Engineer: Oily side chains on a bed of strands, with charged groups around the rim: how does a helical minibinder suit both? The site belongs to a bacterial GGDEF domain-containing protein.

The target sequence is MNRRALDAHLERWTEQGRPFALLIFDIDKFKRVNDTYGHAMGDEVLKYLAASMLEVARKDDICCRFGGEEFVMLLPEMKRHDAFQLAERLRKKLESTTSPSGEVVTISIGIAMYPEDHLDSGELLEWQTMPV

The starting binder, with 82 residues, is MSRFVREAAEFLAGEVSQVTDDMTAAELRAHFREGYRRFVERFGGISDKRDRLGLVFLIARYLAFAARSIREALEREARARQ

Backbone model:
């Protein structure tokens, strides 16, 4: 899905008052992958990540690439606990699987809940930044 | 992007810019926790739906950076122990 289509979903959901979880993540050390294995392999690793996202996504979930190595998932009506479980499932899947480069590739994930996380406590940050 | 969301983005960018590669994981966790607390204190409590969405994106991006920074610090600490 491209950026314009993502923005259209967000506009509609916010107007409808539809809650969602927002996940932002990128590939750890992606520059090293390009430098070591070349850009063609880097592109295969990006495709691998996109495919892995789709494997954990529900039918109505939105997956979008924002930039070279930044990805977004929108998880409509998903509760905080379930969003963190999905993120953990994706992280563990990638950690336990060999990427196309022959190396394991990991990701770093940030999770925020719309609309509530513009108000929340420091407890959220501690939970998200703990090693999982 | 509204002026409010732009101000919030600049605040978080300032917090991110203070990170150095000689900080420990414990120091990073404390830094990000305090930065987030100050962010919520200053920018929390808004009712505008567009501004809320902007803040939620900024928060998610900030937390992803925090997770990466802490992970990298833990890796450096583990190598230093060998």
């Amino acid at each position: 899905m491209n950026r314009r289509a993502l923005d259209a979903h967000l506009e509609r959901w916010t107007e409808q008052g539809r809650p969602f979880a927002l996940l932002i993540f990128d590939i750890d050390k992606f520059k090293r992958v390009n430098d070591t294995y070349g850009h063609a392999m880097g592109d295969e690793v990006l495709k691998y990540l996109a495919a892995s996202m789709l494997e954990v996504a529900r039918k109505d979930d939105i997956c979008c690439r924002f930039g070279g190595e930044e990805f977004v998932m929108l998880l409509p009506e998903m509760k905080r606990h379930d969003a963190f479980q999905l993120a953990e499932r994706l992280r563990k899947k990638l950690e336990s699987t060999t990427s196309p480069s022959g190396e394991v590739v990991t990701i770093s994930i940030g999770i925020a809940m719309y609309p509530e996380d513009h108000l929340d406590s420091g407890e959220l940050l501690e939970w998200q930044t703990m090693p999982v | 992007m509204s002026r409010f969301v732009r101000e919030a983005a600049e605040f978080l960018a300032g917090e991110v810019s203070q990170v150095t590669d000689d900080m420990t994981a414990a120091e990073l966790r404390a830094h990000f926790r305090e930065g987030y607390r100050r962010f919520v204190e200053r920018f929390g409590g808004i009712s505008d739906k567009r501004d809320r969405l902007g803040l939620v994106f900024l928060i998610a991006r900030y937390l992803a950076f925090a997770a990466r920074s802490i992970r990298e610090a833990l890796e450096r600490e583990a190598r230093a122990r060998q």

Analyst: Its third helix lies across those strands, with the second alongside. Every structure and outcome here is computed, and no binder has been made or measured.

Engineer: The first candidate carries A60S. Binder Ala60 rests against target Leu22 and Ile24. What does a hydroxyl do there?

Analyst: It is predicted to destabilize the complex greatly. Ser60 keeps Ile24 and hydrogen-bonds to the target backbone at Leu22, Ile24 and Gly110, but those bonds probably cannot repay stripping water from a hydroxyl. The starting design remains the incumbent.

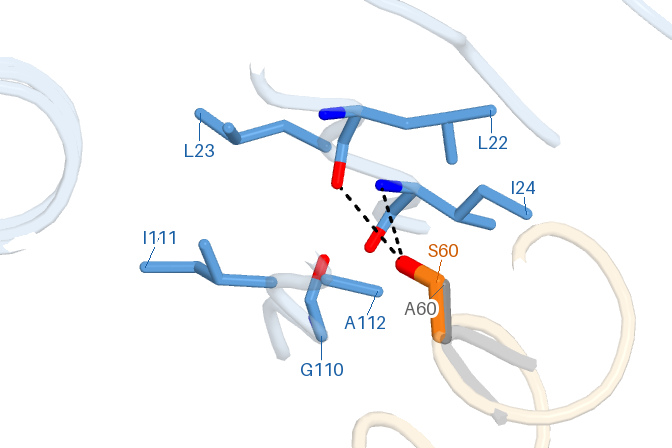
A60S near target Leu22, Ile24 and Gly110, with the old side chain gray, the new one orange and target residues blue. In every panel, a dashed line is a polar contact in that particular model; only those that persist from model to model count as bonds in the text.

Engineer: What about K49D with L63I? Binder Lys49 bonds to the backbone of target Thr14, and Leu63 meets target Leu125 and Gln128.

Analyst: The pair is expected to hurt. Ile63 keeps those partners and adds Gly110 and Leu124, while Asp49 only grazes the target. Losing lysine's hydrogen bond may matter, though neither replacement is isolated.

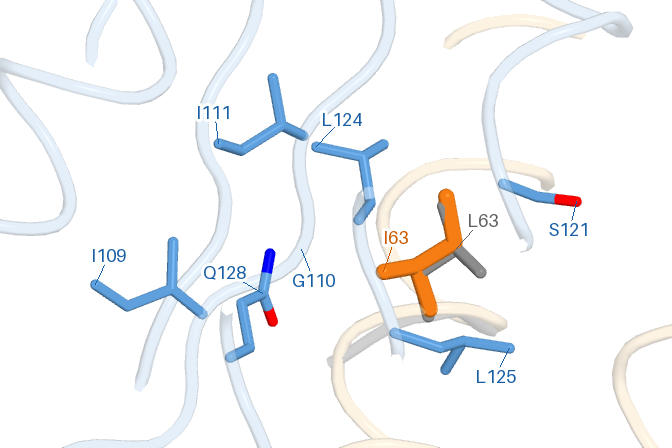
L63I beside target Gly110, Leu124, Leu125 and Gln128.

Engineer: F32L changes a binder ring that just brushes target Leu125.

Analyst: Predicted stability stays about level. Leu32 has no lasting contact, so the ring probably contributes little to the interface. The candidate is not kept.

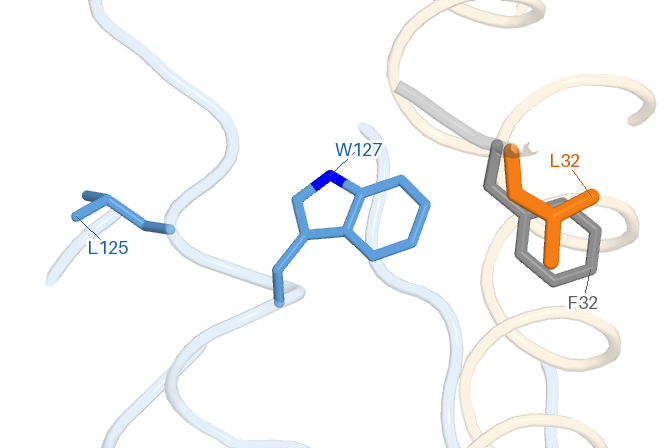
F32L with target Leu125 and Trp127.

Engineer: Suppose F32L comes with F57K. Binder Phe57 sits among target Leu10, Leu22, Ile24 and Phe66.

Analyst: That is expected to hurt badly. Lys57 forms a salt bridge with target Asp7 but retains only Leu22 from the oily cluster, and Leu32 skims Leu125. Since F32L alone is neutral, the likely cause is trading a well-seated ring for a charged chain.

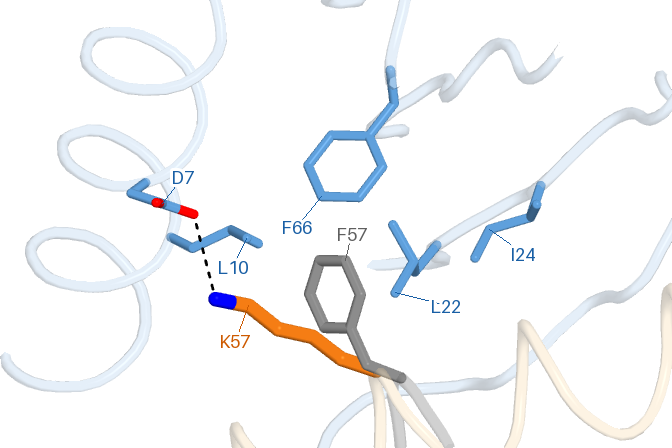
F57K among target Asp7, Leu10, Leu22, Ile24 and Phe66.

Engineer: And A66I, where the binder's alanine lightly touches target Thr129?

Analyst: No real change is predicted. Ile66 finds no steady partner, so its extra bulk seems to go unused.

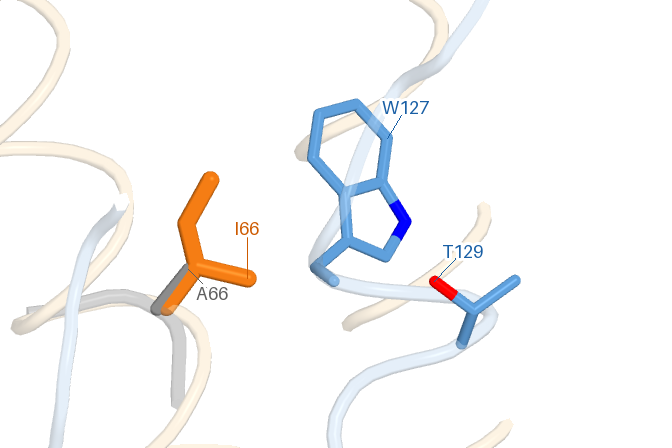
A66I near target Trp127 and Thr129.

Engineer: R68A removes the binder arginine that pairs with target Asp26.

Analyst: The complex is expected to be about as stable. The salt bridge goes, and the backbone of Ala68 bonds to target Ser108. Water may make such a rim charge pair worth little.

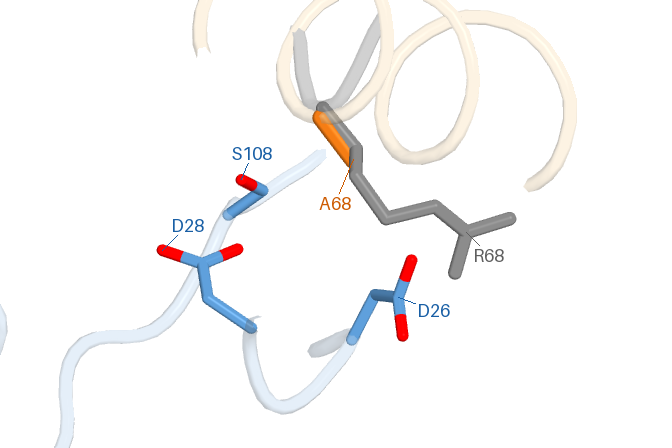
R68A with target Asp26, Asp28 and Ser108.

Engineer: How does A67D fare? Binder Ala67 has only glancing contact with target Ser108, Ile109 and Thr129.

Analyst: It is predicted to stabilize the complex, and this candidate becomes the incumbent. Asp67 hydrogen-bonds to the backbone of target Ile109, plausibly satisfying an exposed strand NH. That apparently outweighs losses elsewhere, including the salt bridge from binder Arg33 to target Glu126.

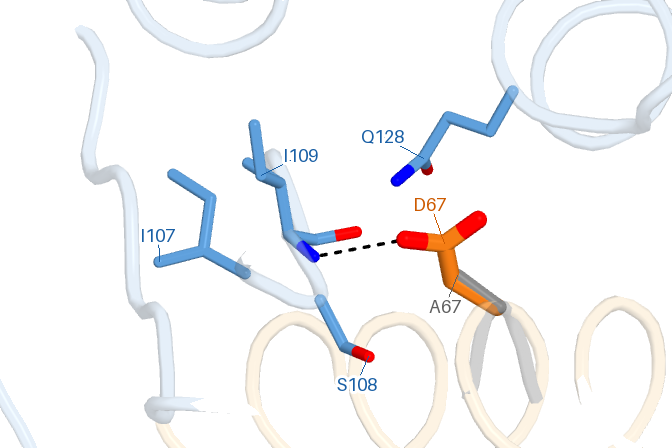
A67D beside target Ile107, Ser108, Ile109 and Gln128.

Engineer: With Asp67 in place, take A64L. Binder Ala64 touches target Ile109.

Analyst: It is expected neither to help nor to hurt. Leu64 extends to target Ile24, Phe25 and Ser108 as well. There seems to be room, but filling it with hydrocarbon earns nothing clear, so the alanine stays.

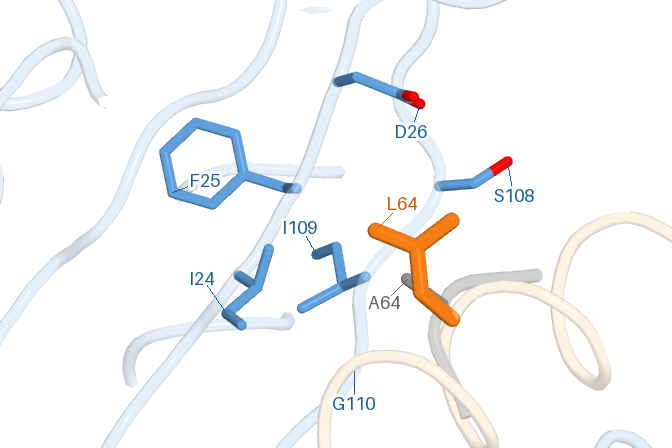
A64L against target Ile24, Phe25, Ser108 and Ile109.

Engineer: Next is Y36A with R61H. Binder Tyr36 now leans on target Leu119 and Leu124, while Arg61 lies on target Ile24 and pairs with Glu70.

Analyst: Together they are predicted to destabilize the complex. Ala36 loses the leucines and scarcely reaches target Ser121. His61 keeps both partners, but with a hydrogen bond in place of the salt bridge. Either loss could be responsible.

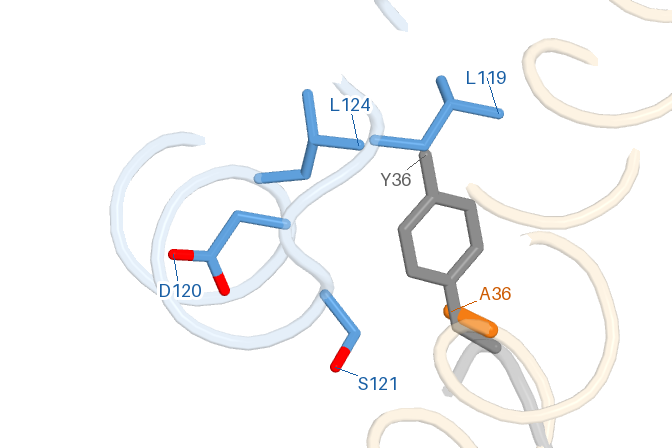
Y36A near target Leu119, Ser121 and Leu124.

Engineer: What of F57V with A60Y? Binder Phe57 contacts target Leu10, Leu22 and Phe66, and Ala60 faces target Leu22 and Ile24.

Analyst: The expected harm is large. The binder has no reliable placement, so new contacts cannot be read. Valine may leave a hollow and tyrosine may crowd the strands, but this candidate cannot separate those effects.

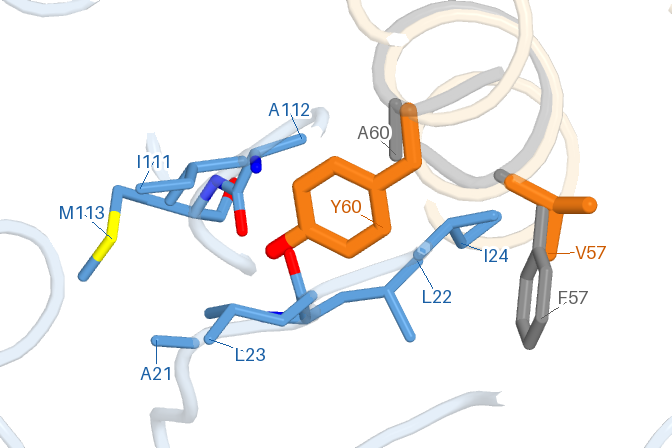
A60Y and F57V laid onto the incumbent's pose, with target Leu22, Ile24 and Ala112.

Engineer: Consider R52N with V56W. Binder Arg52 lies along target Tyr114 and Pro115, bonding to the proline's backbone. Val56 nestles against target Leu22, Ala112 and Tyr114.

Analyst: This is predicted to destabilize the complex severely. Asn52 loses steady contact, Trp56 trades Leu22 for target His118, and binder Ile59 leaves Ala112. The big ring may wedge the helix outward, though the shortened side chain at 52 could share the blame.

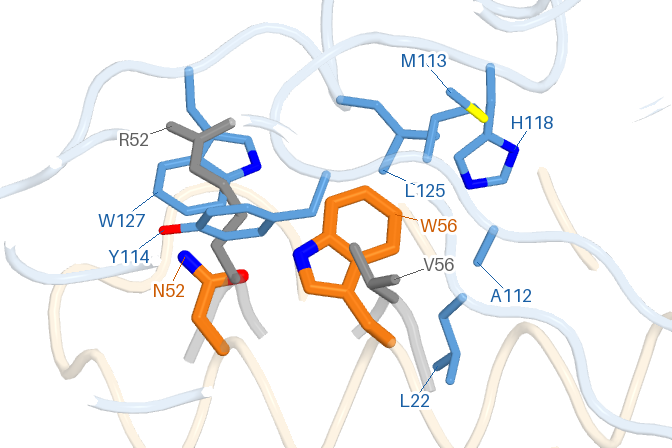
V56W and R52N with target Leu22, Ala112, Tyr114 and His118.

Engineer: F57H with A60V alters the binder ring on target Leu10, Leu22 and Phe66, and the methyl on Leu22 and Ile24.

Analyst: They are expected to hurt a great deal. His57 holds only Leu22. Val60 touches more target residues, including Gly110, Ile111 and Ala112, yet binder Val56 and Ile59 both lose Ala112. Valine may prop the helix up while the smaller, polar ring covers the cluster poorly.

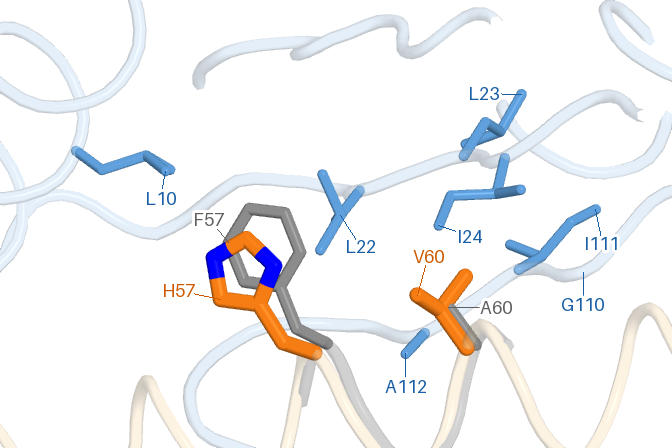
A60V and F57H among target Leu10, Leu22, Ile24 and Ala112.

Engineer: How about R29K? Binder Arg29 touches target Pro131 and Val132 and bonds to the proline's backbone.

Analyst: The prediction is essentially unchanged, although Lys29 keeps none of those contacts. The target's chain end may be too mobile to offer much grip.

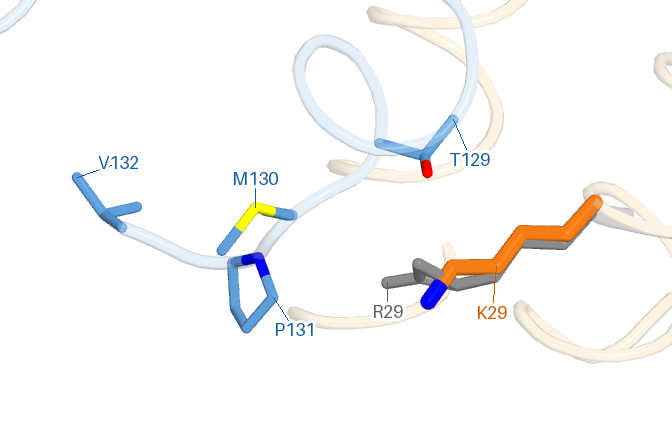
R29K near target Met130, Pro131 and Val132.

Engineer: R37W replaces a binder arginine with no regular target partner.

Analyst: It leaves predicted stability much the same. Trp37 touches target Ser121 and hydrogen-bonds to it, but a contact this peripheral probably buries little of the ring.

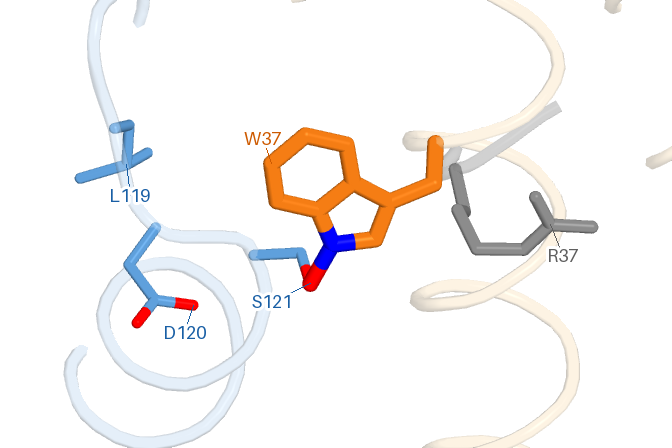
R37W beside target Leu119, Asp120 and Ser121.

Engineer: What does A60Y do alone, at the binder's contact with target Leu22 and Ile24?

Analyst: By itself it is predicted to destabilize the complex sharply, again leaving no trustworthy arrangement. So tyrosine suffices for that harm without F57V. Taken with serine, it suggests a space that is both tight and nonpolar.

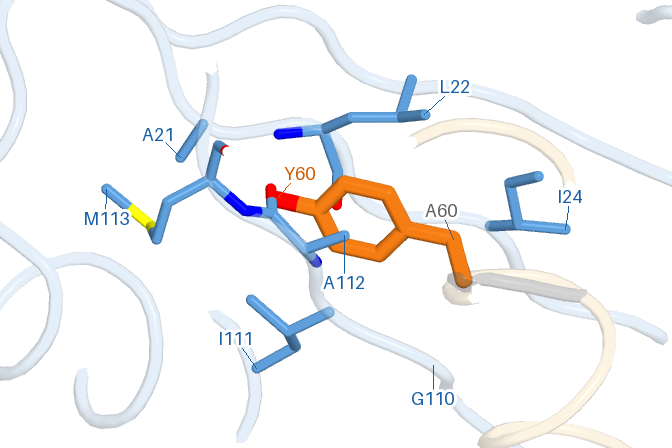
A60Y laid onto the incumbent's pose, with target Leu22, Ile24, Gly110 and Ala112.

Engineer: Now R33Q with F57T. Binder Arg33 has no stable contact in the incumbent, and Phe57 covers target Leu10, Leu22 and Phe66.

Analyst: The combination is expected to hurt. Gln33 reaches target Leu125, but Thr57 only brushes Leu22 and Ile24, and binder Val56 and Ala60 both lose Leu22. The missing ring is the likelier cause, perhaps because it also seats its neighbors.

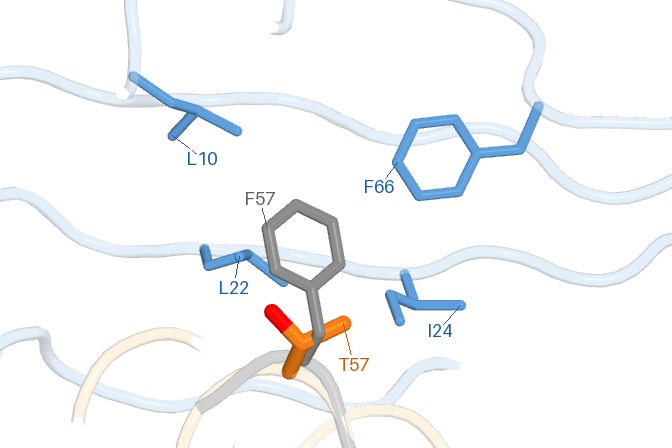
F57T with target Leu10, Leu22, Ile24 and Phe66.

Engineer: And R50K, where the binder's arginine forms a salt bridge with target Glu11?

Analyst: Little difference is predicted. Lys50 does not sustain the bridge, which suggests another dispensable charge pair at the edge.

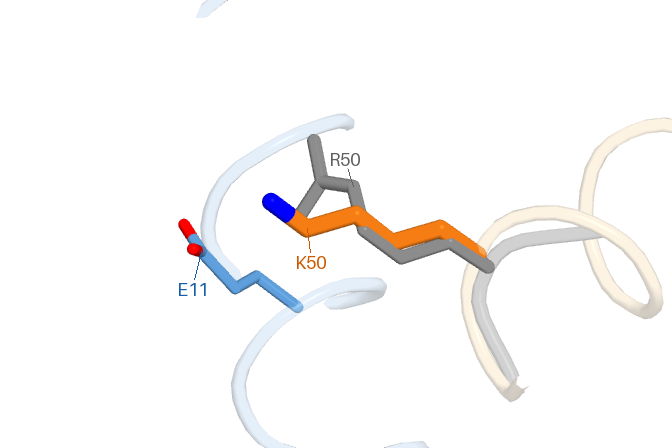
R50K near target Glu11.

Engineer: Another candidate joins V40H and A64K. Binder Val40 skims target His118 and Leu119, and Ala64 touches target Ile109.

Analyst: These are expected to help, and both join Asp67 in the new incumbent. His40 bonds to the backbone of target Asp117. Lys64 runs along target Ile24, Phe25, Ser108 and Ile109, and its charge pairs with Asp26 and Glu70. Leucine covered similar ground to no effect, so those salt bridges may be what counts, but His40 could equally contribute.

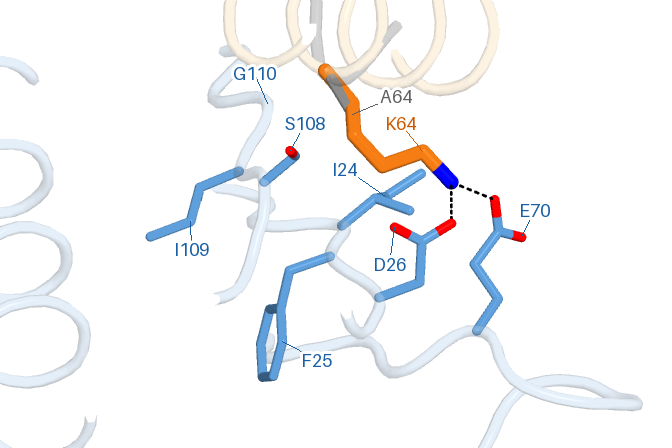
A64K among target Ile24, Phe25, Asp26, Glu70, Ser108 and Ile109.

Engineer: What happens with L63H and D67P? Binder Leu63 now only grazes target Ile109, Gly110, Ile111 and Trp127. Asp67 bonds to the Ile109 backbone and, in this incumbent, pairs with target Arg91.

Analyst: The pair is predicted to destabilize the complex. His63 bonds to the backbone of target Ile111 and touches Leu119 and Leu124, while Pro67 lies against target Leu125 and Gln128. Proline gives up aspartate's polar links and may bend the helix, though the histidine's share is unknown.

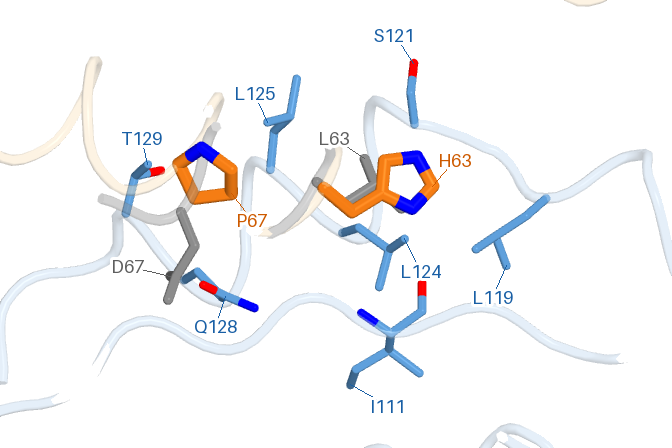
L63H and D67P with target Ile111, Leu119, Leu124, Leu125 and Gln128.

Engineer: Which design comes out best overall?

Analyst: The one carrying V40H, A64K and A67D. Its interface is modelled with confidence, and its predicted binding is far better than the starting design's.

Its sequence is MSRFVREAAEFLAGEVSQVTDDMTAAELRAHFREGYRRFHERFGGISDKRDRLGLVFLIARYLKFADRSIREALEREARARQ

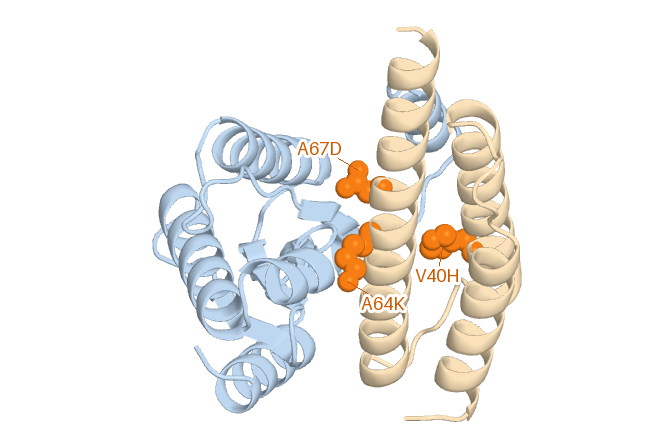
The whole final complex, with the target pale blue, the binder pale orange and side chains that differ from the start as orange spheres.

Engineer: So what does this target want from a binder?

Analyst: The predictions favor a close-fitting nonpolar core on the third helix. Binder position 60 needs something tiny and nonpolar, like alanine, over target Leu22 and Ile24, and 57 suits phenylalanine against Leu10, Leu22, Ile24 and Phe66. Binder Leu53 and Val56 continue that surface toward target Tyr114.

Around the core, they favor polar groups with well-placed partners: binder Asp67 at the target's Ile109 backbone and Arg91 and, as a pair, binder Lys64 between target Asp26 and Glu70 with His40 at the Asp117 backbone. Binder Tyr36, Lys49, Arg52, Val56 and Arg61 seem worth keeping, though each is changed only alongside another replacement.

They argue against a hydroxyl or bulk at binder position 60, smaller or charged side chains at 57, and probably tryptophan at 56 or proline at 67. The replacements at 29, 32, 37, 50, 66 and 68 make little predicted difference, so a contact gained or lost at the rim is a poor guide by itself.